# Editing a nanobody against FlaF

The target was the bacterial flagellar biosynthesis regulatory protein FlaF.

Target sequence: MPANPLDAYQEVEKATLTGRELEASVLMRAAMRLAELRNNWDAPGRESELDDALRYNQRIWTVFQAELLDEENPLPEEIKRNLISLSAFVDRRTFDVMAFPDADKLDILISINKNIAAGLRGEAA

Starting nanobody, numbered sequentially along the chain: QVQLVETGGGLVQPGGSLRLSCTASGFTISNRLMTWYRQAPGKQRELVAVINSSGSATNYTDSVRGRFTISRDNTKNMVYLQMNSLKPEDTAVYYCNVVLLSSWGQGTQVTVSS

Co-folded model of the target and the binder:
């Protein structure tokens, strides 16, 4: 039985908000892992955990990119394009940190994830 | 109500410099990641530079790295792009934005030619 058109709009809005919360949560989790490394740069196991944390963030952004390219994604097209452009900056910085590790280089990655997560939740940064 | 106004563009010779300014109104930039984009004739808009909320961390597209510097003044609600060693391929309309904002200002034209 087809839903009331208003009900259909409400269900799409609800699903969109739920999806954004999941995306925001994983972005924040990745940011926190990088921040821990940033704040404990000389701790034992830093090289291995840095590699794991960077790869984790890469996987999140790869999934996020695929969702942004999906025509059925309800985000405005301009926002999708902006986020895809930003993902390229994330990829370039991730490669740079892997090749030439430096704690300061993590700061922009952490900031990008936190800012986008806050925006997806409708919060100020 | 939310508005971003870009200024400081102009005509300049190769090797020259320009300083672009972006004034935000209707919201504060102090908690936000800020960006500069550019759009050359017949091309898609491309992200040029990004700066975090405090100004302590930045990144740039490869073609401008070392020549352009993004900065911000949160007390004036402004973002800047210092553009040095300008090249003809830098010719574009330049826009500032917030990544999750779907509307754009008019931009400021930068033209680099001899």
């Amino acid at each position: 039985m087809p839903a009331n058109p208003l009900d259909a709009y409400q269900e799409v809005e609800k699903a969109t908000l739920t999806g954004r919360e999941l995306e925001a949560s994983v972005l924040m989790r990745a940011a926190m892992r990088l921040a821990e490394l940033r704040n404990n740069w000389d701790a034992p196991g830093r090289e291995s955990e840095l590699d794991d944390a960077l790869r984790y963030n890469q996987r999140i952004w790869t999934v996020f990119q695929a969702e942004l390219l999906d025509e059925e994604n309800p985000l405005p097209e301009e926002i999708k394009r902006n986020l895809i452009s930003l993902s390229a900056f994330v990829d370039r910085r991730t490669f740079d940190v892997m090749a030439f590790p430096d704690a300061d280089k993590l700061d922009i990655l952490i900031s990008i994830n936190k800012n986008i997560a806050a925006g997806l939740r409708g919060e100020a940064a | 109500q939310v508005q971003l106004v870009e200024t400081g563009g102009g005509l300049v010779q190769p090797g020259g410099s320009l300083r672009l300014s972006c004034t935000a109104s209707g919201f504060t930039i102090s908690n936000r990641l800020m960006t500069w984009y550019r759009q050359a004739p017949g091309k898609q808009r491309e992200l040029v530079a990004v700066i975090n909320s405090s100004g302590s961390a930045t990144n740039y597209t490869d073609s401008v790295r070392g020549r352009f510097t993004i900065s911000r003044d949160n007390t004036k609600n402004m973002v800047y792009l210092q553009m040095n060693s300008l090249k003809p391929e830098d010719t574009a309309v330049y826009y500032c934005n917030v990544v999750l904002l779907s509307s754009w200002g008019q931009g400021t034209q930068v033209t680099v030619s001899s």

Every structure and every change in binding came from prediction, and none was measured.

## Step 1: p.Leu33Tyr, p.Asn97Leu, p.Val99Leu and p.Leu100Gly

Swapping in these four edits left a much weaker predicted binder. In the starting design, Leu33 of CDR1 lay against the target's Ile112 and Asn115. In CDR3, Asn97 grazed target Asn82, while Val99 and Leu100 shared a largely nonpolar patch around target Leu83. The variant could not be placed reliably, and no single edit could be blamed.

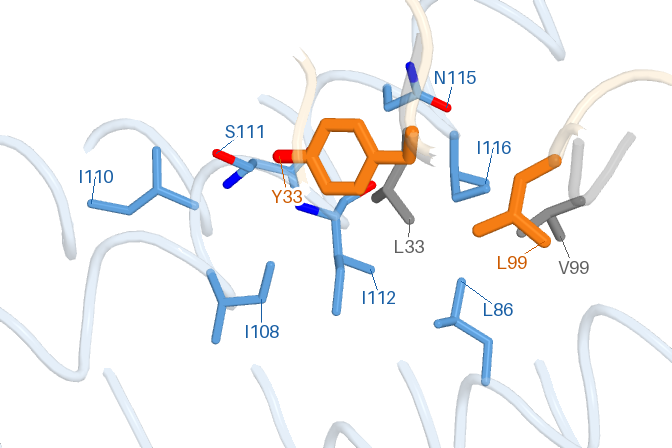
Edits p.Val99Leu and p.Leu33Tyr overlaid on the earlier pose near target Leu86, Ile112 and Ile116, with old side chains gray, new ones orange and target residues blue. Dashes in these pictures mark polar contacts in a single prediction; the discussion ignores those that don't recur across predictions.

## Step 2: p.Asn97His

Given p.Asn97His, the model expected diminished binding. Both side chains only brushed target Asn82, but the binder's Val99 lost its backbone hydrogen bond to that residue. The larger ring may have nudged CDR3 out of position.

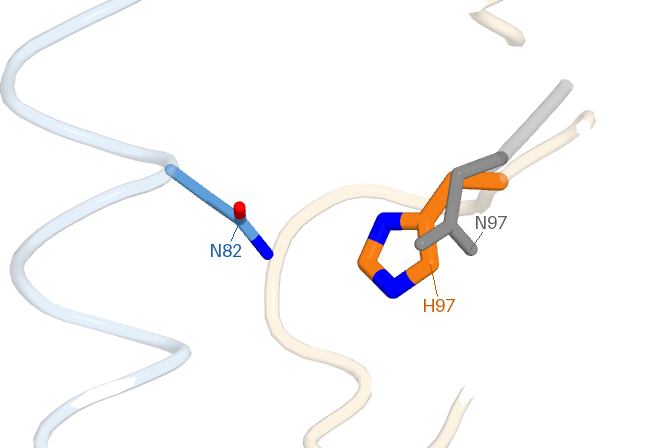
Edit p.Asn97His beside target Asn82.

## Step 3: p.Ser102Arg

The takeaway for p.Ser102Arg was that predicted binding deteriorated. Ser102, in CDR3, had rested on target Ile79. Arginine kept that contact, reached target Pro76 and formed a salt bridge with target Glu11. These gains did not explain the result, although salt bridges often repay little of the cost of desolvating and ordering a long, charged side chain.

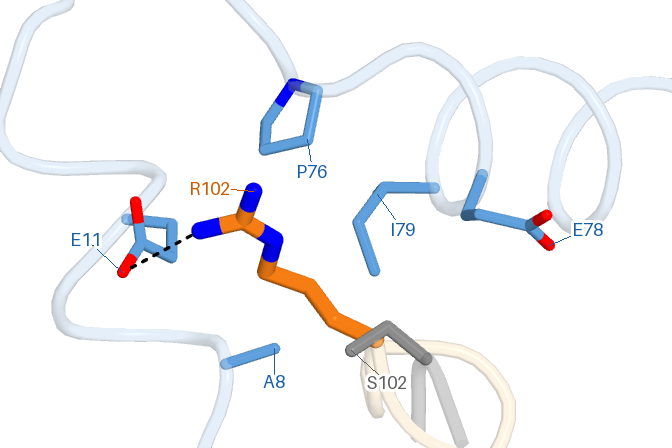
Edit p.Ser102Arg with target Glu11, Pro76 and Ile79.

## Step 4: p.Leu33Tyr, p.Val99Gly, p.Leu101Thr and p.Ser102Asp

Swapped into the baseline, this set severely impaired predicted binding. No dependable pose emerged. Glycine removed the side chain with which Val99 had met target Leu83, Leu86 and Ile116, while the other edits enlarged position 33 and made CDR3 more polar near target Ile79. Any of these could have contributed.

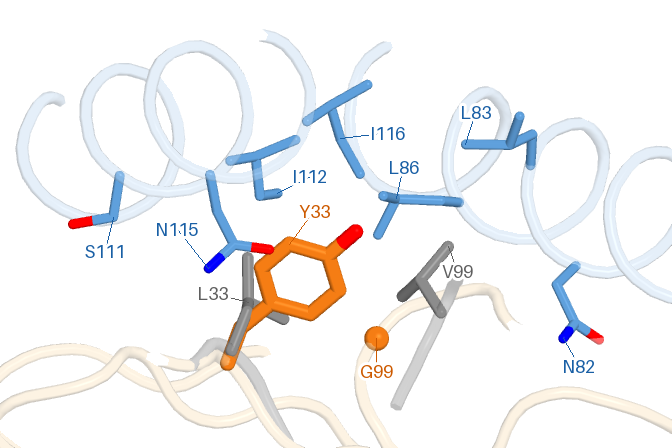
Edits p.Leu33Tyr and p.Val99Gly overlaid on the earlier pose near target Leu83, Leu86, Ile112 and Ile116.

## Step 5: p.Leu33Tyr

Swapping in p.Leu33Tyr alone gave a far weaker predicted binder, again without a trustworthy pose. The space that leucine filled against target Ile112 and Asn115 was probably too tight for an aromatic ring. This edit could have been enough to sink steps 1 and 4, which therefore said little about their other edits.

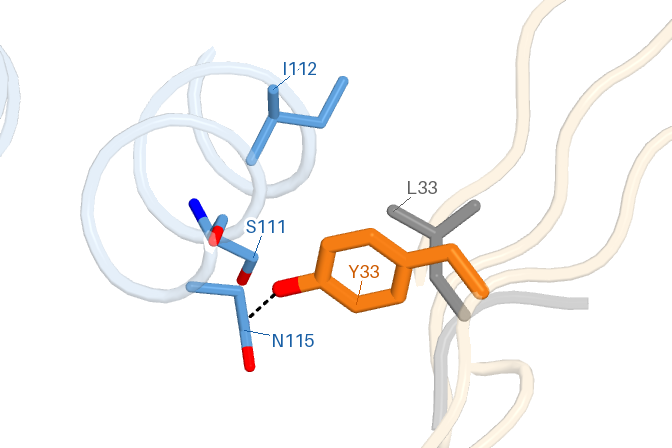
Edit p.Leu33Tyr near target Ser111, Ile112 and Asn115.

## Step 6: p.Asn59Gly

With p.Asn59Gly, the model expected greatly improved binding. Asn59, in CDR2, had leaned on target Phe89 and hydrogen-bonded to target Arg93; glycine made only glancing contact with these and with Ile108. The binder also lost contacts from Leu47 to target Ser85 and from Thr61 to Phe89, along with the backbone hydrogen bond from Thr58 to Arg93.

Lost contacts alone could not explain a gain. Removing the side chain may have relieved crowding against Phe89 or let the backbone relax. This variant became the baseline.

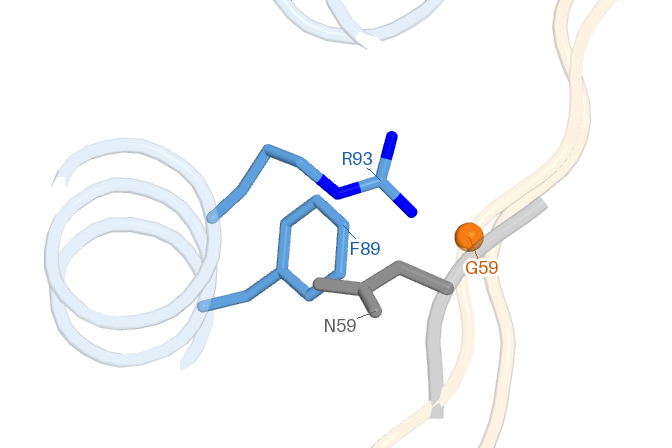
Edit p.Asn59Gly facing target Phe89 and Arg93.

## Step 7: p.Asn31Trp, p.Ala57Ile, p.Thr58Met and p.Val99Gln

The takeaway for this group was a steep fall in predicted binding. The model found no convincing placement. Larger side chains replaced Asn31 beside target Ala124, Ala57 against target Asp107 and Ile108, and Thr58 near target Arg93, while glutamine brought a polar amide to Val99's nonpolar site. Crowding and burial of a polar group were both plausible causes.

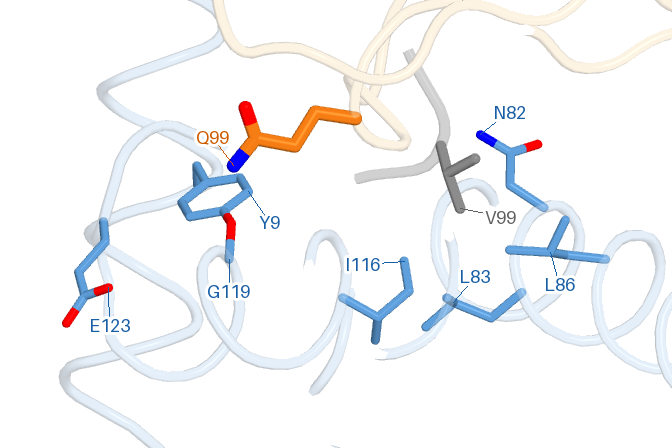
Edit p.Val99Gln overlaid on the earlier pose among target Asn82, Leu83, Leu86 and Ile116.

## Step 8: p.Met34Val

Introduced into the baseline, p.Met34Val impaired predicted binding. Neither residue at this CDR1 position touched the target consistently. Yet the binder's Val99 lost its hydrogen bond to target Asn82 and its packing against Asn82 and Leu83, while Leu33 gained target Ser111. Position 34 typically points into the nanobody core, so a shorter side chain may have altered the support beneath the loops.

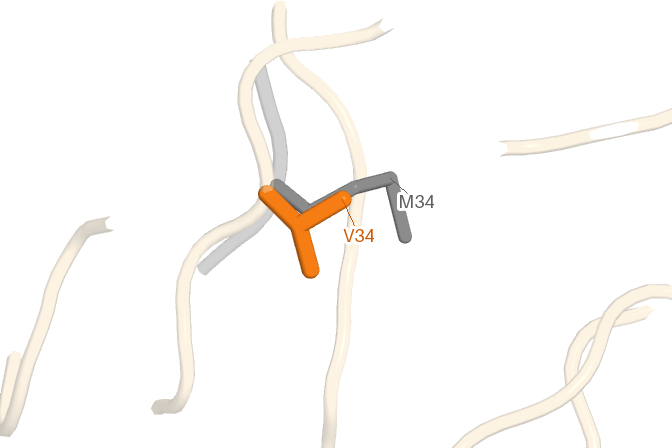
Edit p.Met34Val, with no target residue close enough to draw.

## Step 9: p.Arg32Ser

Swapping in p.Arg32Ser left a weaker predicted binder. Arg32, in CDR1, had skimmed target Leu6, Asn115 and Ala125, and serine retained only a light touch on Asn115. Those peripheral contacts may have mattered together, but they offered no firm explanation.

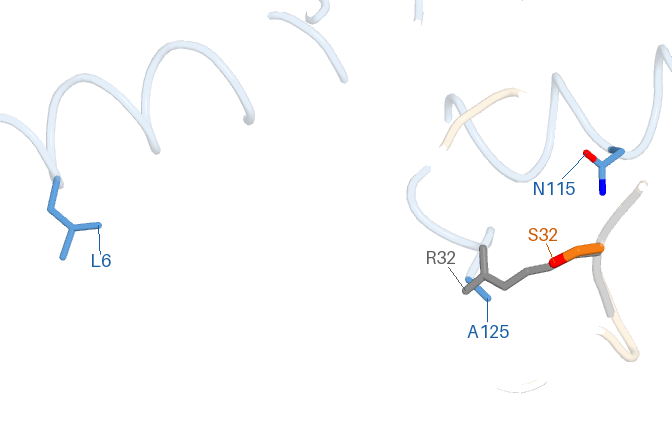
Edit p.Arg32Ser with target Leu6, Asn115 and Ala125.

## Step 10: p.Leu100Pro

Given p.Leu100Pro, the model expected sharply diminished binding. Leucine had covered target Leu83 and Gly119, whereas proline reached only Gly119. The binder's hydrogen bonds from Val99 to target Asn82 and from Asn52 to target Ser111 also disappeared. Proline probably both underfilled the nonpolar site and constrained the CDR3 backbone.

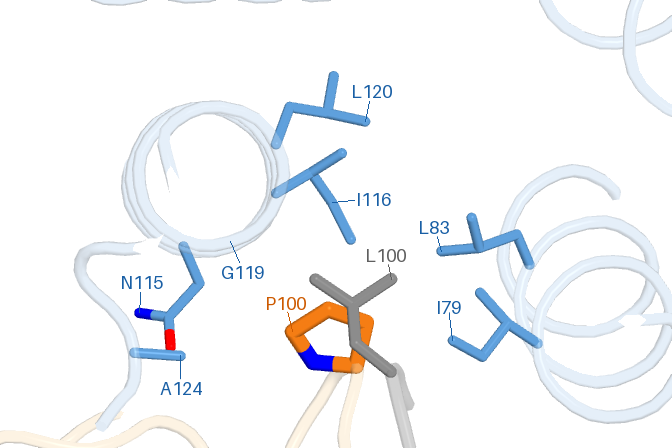
Edit p.Leu100Pro near target Leu83, Ile116 and Gly119.

## Step 11: p.Ala57Ser, p.Gly59Asn, p.Leu100Phe and p.Leu101Gly

The takeaway for these edits was that predicted binding deteriorated greatly. The pose shifted. Phe100 extended leucine's contacts to target Ile79, Ile116 and Leu120, and Ser57 gave up target Asp107 while hydrogen-bonding to the backbone of Ile108. Asn59 returned to target Phe89, and the backbone hydrogen bonds from binder positions 99 and 101 to target Asn82 were lost. Undoing step 6 and loosening CDR3 were likely suspects, though neither was isolated here.

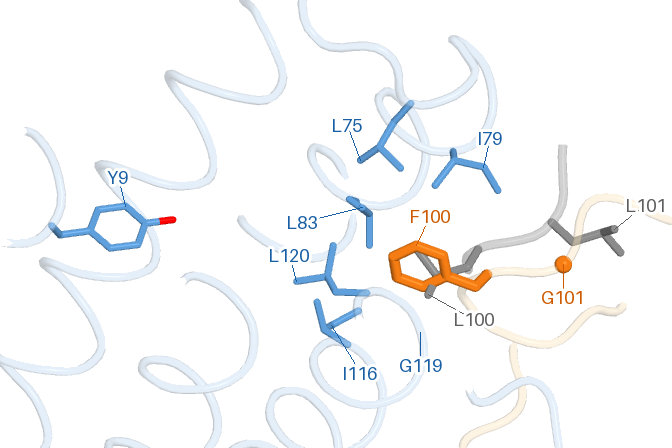
Edits p.Leu100Phe and p.Leu101Gly near target Ile79, Leu83, Ile116 and Leu120.

## Step 12: p.Arg32Ser, p.Asn52Ser, p.Ser54Asn and p.Leu100Phe

Swapped into the baseline, this combination boosted predicted binding. Phe100 kept leucine's contacts with target Leu83 and Gly119 and added Ile79, Ile116 and Leu120. In CDR2, Ser52 gave up asparagine's hydrogen bond to target Ser111, and position 54 stayed clear of the target. Ser32, unfavorable alone in step 9, again just grazed target Asn115.

Broader nonpolar packing was an attractive explanation, but this step could not apportion credit. All four edits entered the baseline.

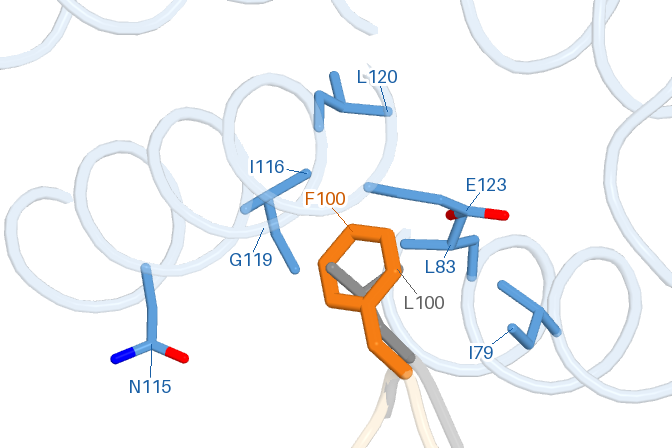
Edit p.Leu100Phe among target Ile79, Leu83, Ile116, Gly119 and Leu120.

## Step 13: p.Phe100Tyr

Swapping in p.Phe100Tyr produced a weaker predicted binder. Tyrosine kept most of phenylalanine's contacts and hydrogen-bonded to the backbone of target Ile116, but lost target Leu120. The new bond apparently did not compensate for accommodating a hydroxyl in a hydrophobic site.

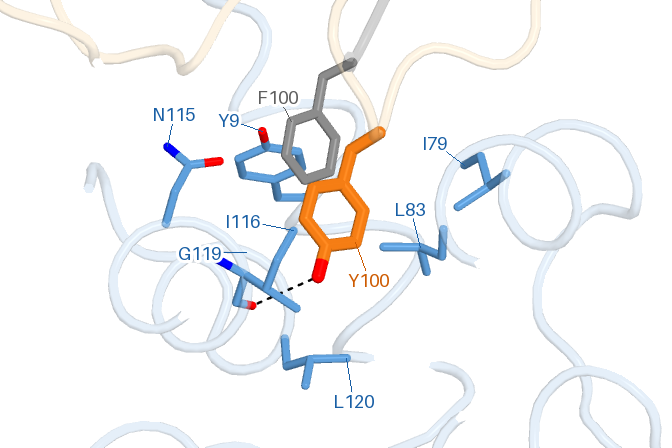
Edit p.Phe100Tyr with target Leu83, Ile116 and Leu120.

## Step 14: p.Phe100Leu

For the reversion p.Phe100Leu, the model expected diminished binding. Leucine reached only target Leu83 and Gly119, abandoning Ile79, Ile116 and Leu120. Elsewhere, the binder's Tyr37 lost target Ser85 and its Trp104 gained target Asn82. This reversion isolated one edit from step 12 and showed that phenylalanine contributed in this background, probably by filling the site more completely.

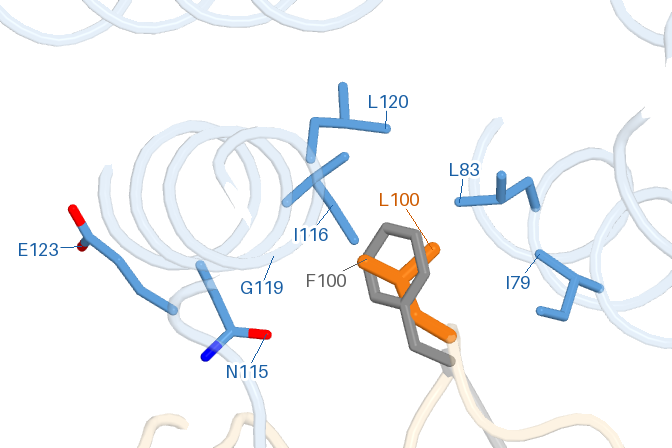
Edit p.Phe100Leu among target Ile79, Leu83, Ile116, Gly119 and Leu120.

## Step 15: p.Ser52Gly

The takeaway for p.Ser52Gly was that predicted binding held about steady. Both residues made only faint contact with target Ile108 and Ser111, so the serine side chain seemed dispensable. The binder's Leu33 picked up target Leu86 and Ser111 without an evident net benefit. The baseline kept Ser52.

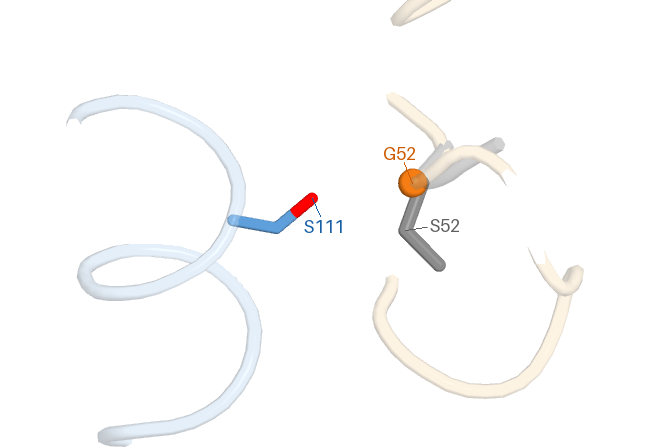
Edit p.Ser52Gly beside target Ser111.

## Step 16: p.Val99Leu

Placed in the baseline, p.Val99Leu severely impaired predicted binding. Valine had nestled against target Leu83 and Ile116, whereas leucine met Leu86 instead. The backbone hydrogen bonds from binder positions 99 and 101 to target Asn82 both vanished. Both side chains were hydrophobic, so shape was the likely issue: compact, beta-branched valine seemed to hold the loop where those bonds could form.

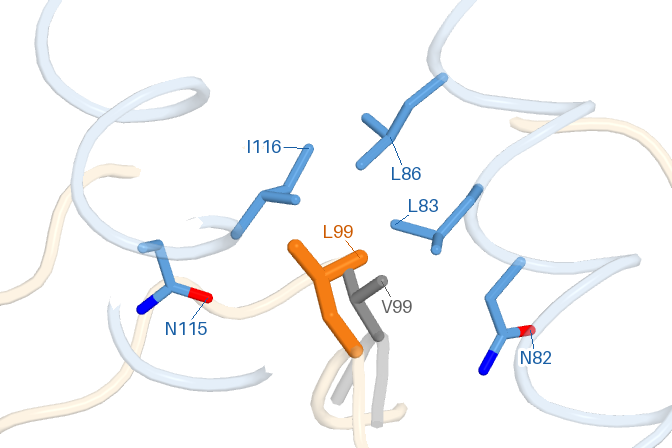
Edit p.Val99Leu with target Asn82, Leu83, Leu86 and Ile116.

## Step 17: p.Met34Val, p.Ala57Ser, p.Gly59Asn and p.Leu101Gly

Swapping in this set left a much weaker predicted binder, with no reliable pose. It repeated the unfavorable edit of step 8 and reversed the favorable one of step 6. It also altered Ala57, which had rested on target Asp107 and Ile108, and Leu101, whose backbone had bonded to target Asn82. Their separate effects remained unknown.

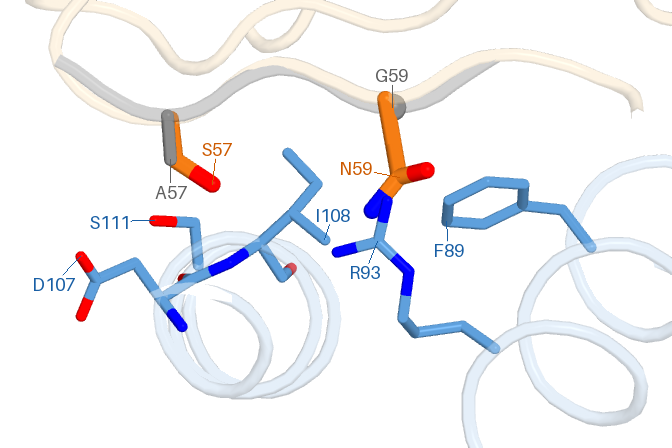
Edits p.Gly59Asn and p.Ala57Ser overlaid on the earlier pose near target Phe89, Arg93, Asp107 and Ile108.

## Step 18: p.Ser53Pro

Given p.Ser53Pro, the model expected improved binding. Ser53, in CDR2, had made no lasting target contact. Proline lightly touched target Ser111 and Asn115, and the binder's Leu33 gained target Leu86. A similar Leu33 gain had not helped in step 15, so the benefit may instead have come from stiffening CDR2 in a suitable shape. This variant became the baseline.

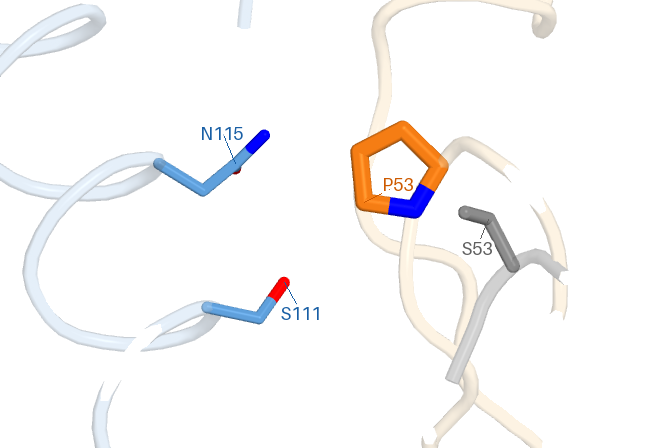
Edit p.Ser53Pro near target Ser111 and Asn115.

## Step 19: p.Leu33Phe

The takeaway for p.Leu33Phe was a large loss of predicted binding. Phenylalanine kept leucine's contacts with target Leu86, Ile112 and Asn115 and exchanged Ser111 for Ile108. The binder's Leu47 also replaced Tyr37 against target Ser85. These contacts did not explain so large a loss, but together with step 5 the result suggested that aromatic bulk fitted poorly here, with or without a hydroxyl.

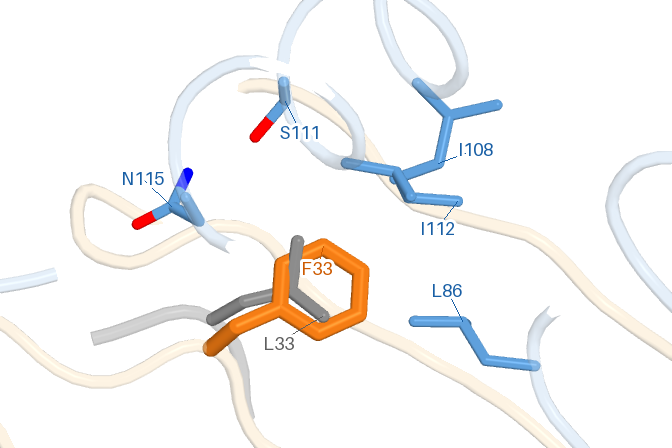
Edit p.Leu33Phe among target Leu86, Ile108, Ser111, Ile112 and Asn115.

## The final design

The best design was that of step 18, carrying p.Arg32Ser, p.Asn52Ser, p.Ser53Pro, p.Ser54Asn, p.Asn59Gly and p.Leu100Phe. It was predicted to bind far better than the starting nanobody, and its interface was modelled with confidence.

Final sequence: QVQLVETGGGLVQPGGSLRLSCTASGFTISNSLMTWYRQAPGKQRELVAVISPNGSATGYTDSVRGRFTISRDNTKNMVYLQMNSLKPEDTAVYYCNVVFLSSWGQGTQVTVSS

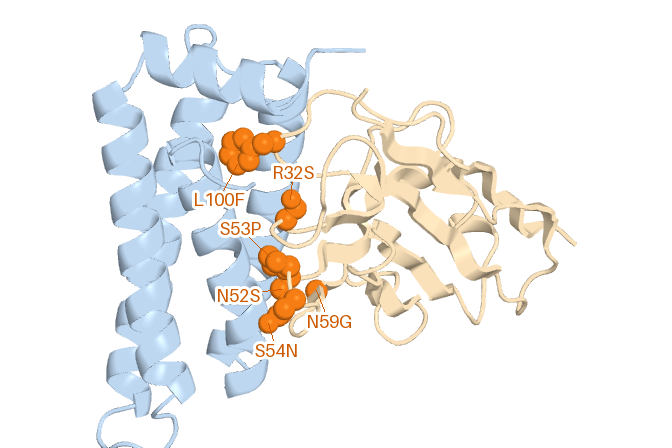
The whole final complex, with the target pale blue, the binder pale orange and side chains that differ from the start as orange spheres.

## What FlaF wanted from a binder

The predictions favored closely fitted nonpolar side chains on FlaF's helices. Binder position 100 did best with phenylalanine, spanning target Ile79, Leu83, Ile116, Gly119 and Leu120. Position 99 favored compact valine against target Leu83, Leu86 and Ile116, and position 33 favored leucine against target Leu86, Ser111, Ile112 and Asn115. In CDR2, glycine was preferred at 59 and proline at 53, while serine and glycine served about equally at 52.

Polar contacts framed this core. The backbones of binder Val99 and Leu101 bonded to target Asn82, and losing those bonds repeatedly accompanied weaker predicted binding. Binder Asn31 bonded to target Asn115, Tyr37 to the backbone of Asn82, and Arg45 and Trp104 to Glu78. Binder Leu47, Val50 and Ala57 covered the region around target Phe89 and Ile108. None of these supporting residues was edited alone, so their ideal side chains remained open.

The predictions argued against aromatic rings at binder position 33, leucine at 99, and proline or tyrosine at 100. They also disfavored valine at 34 and histidine at 97, both of which appeared to disturb CDR3 indirectly. An added salt bridge or hydrogen bond, as with Arg102 or Tyr100, was no substitute for a side chain that fitted its site.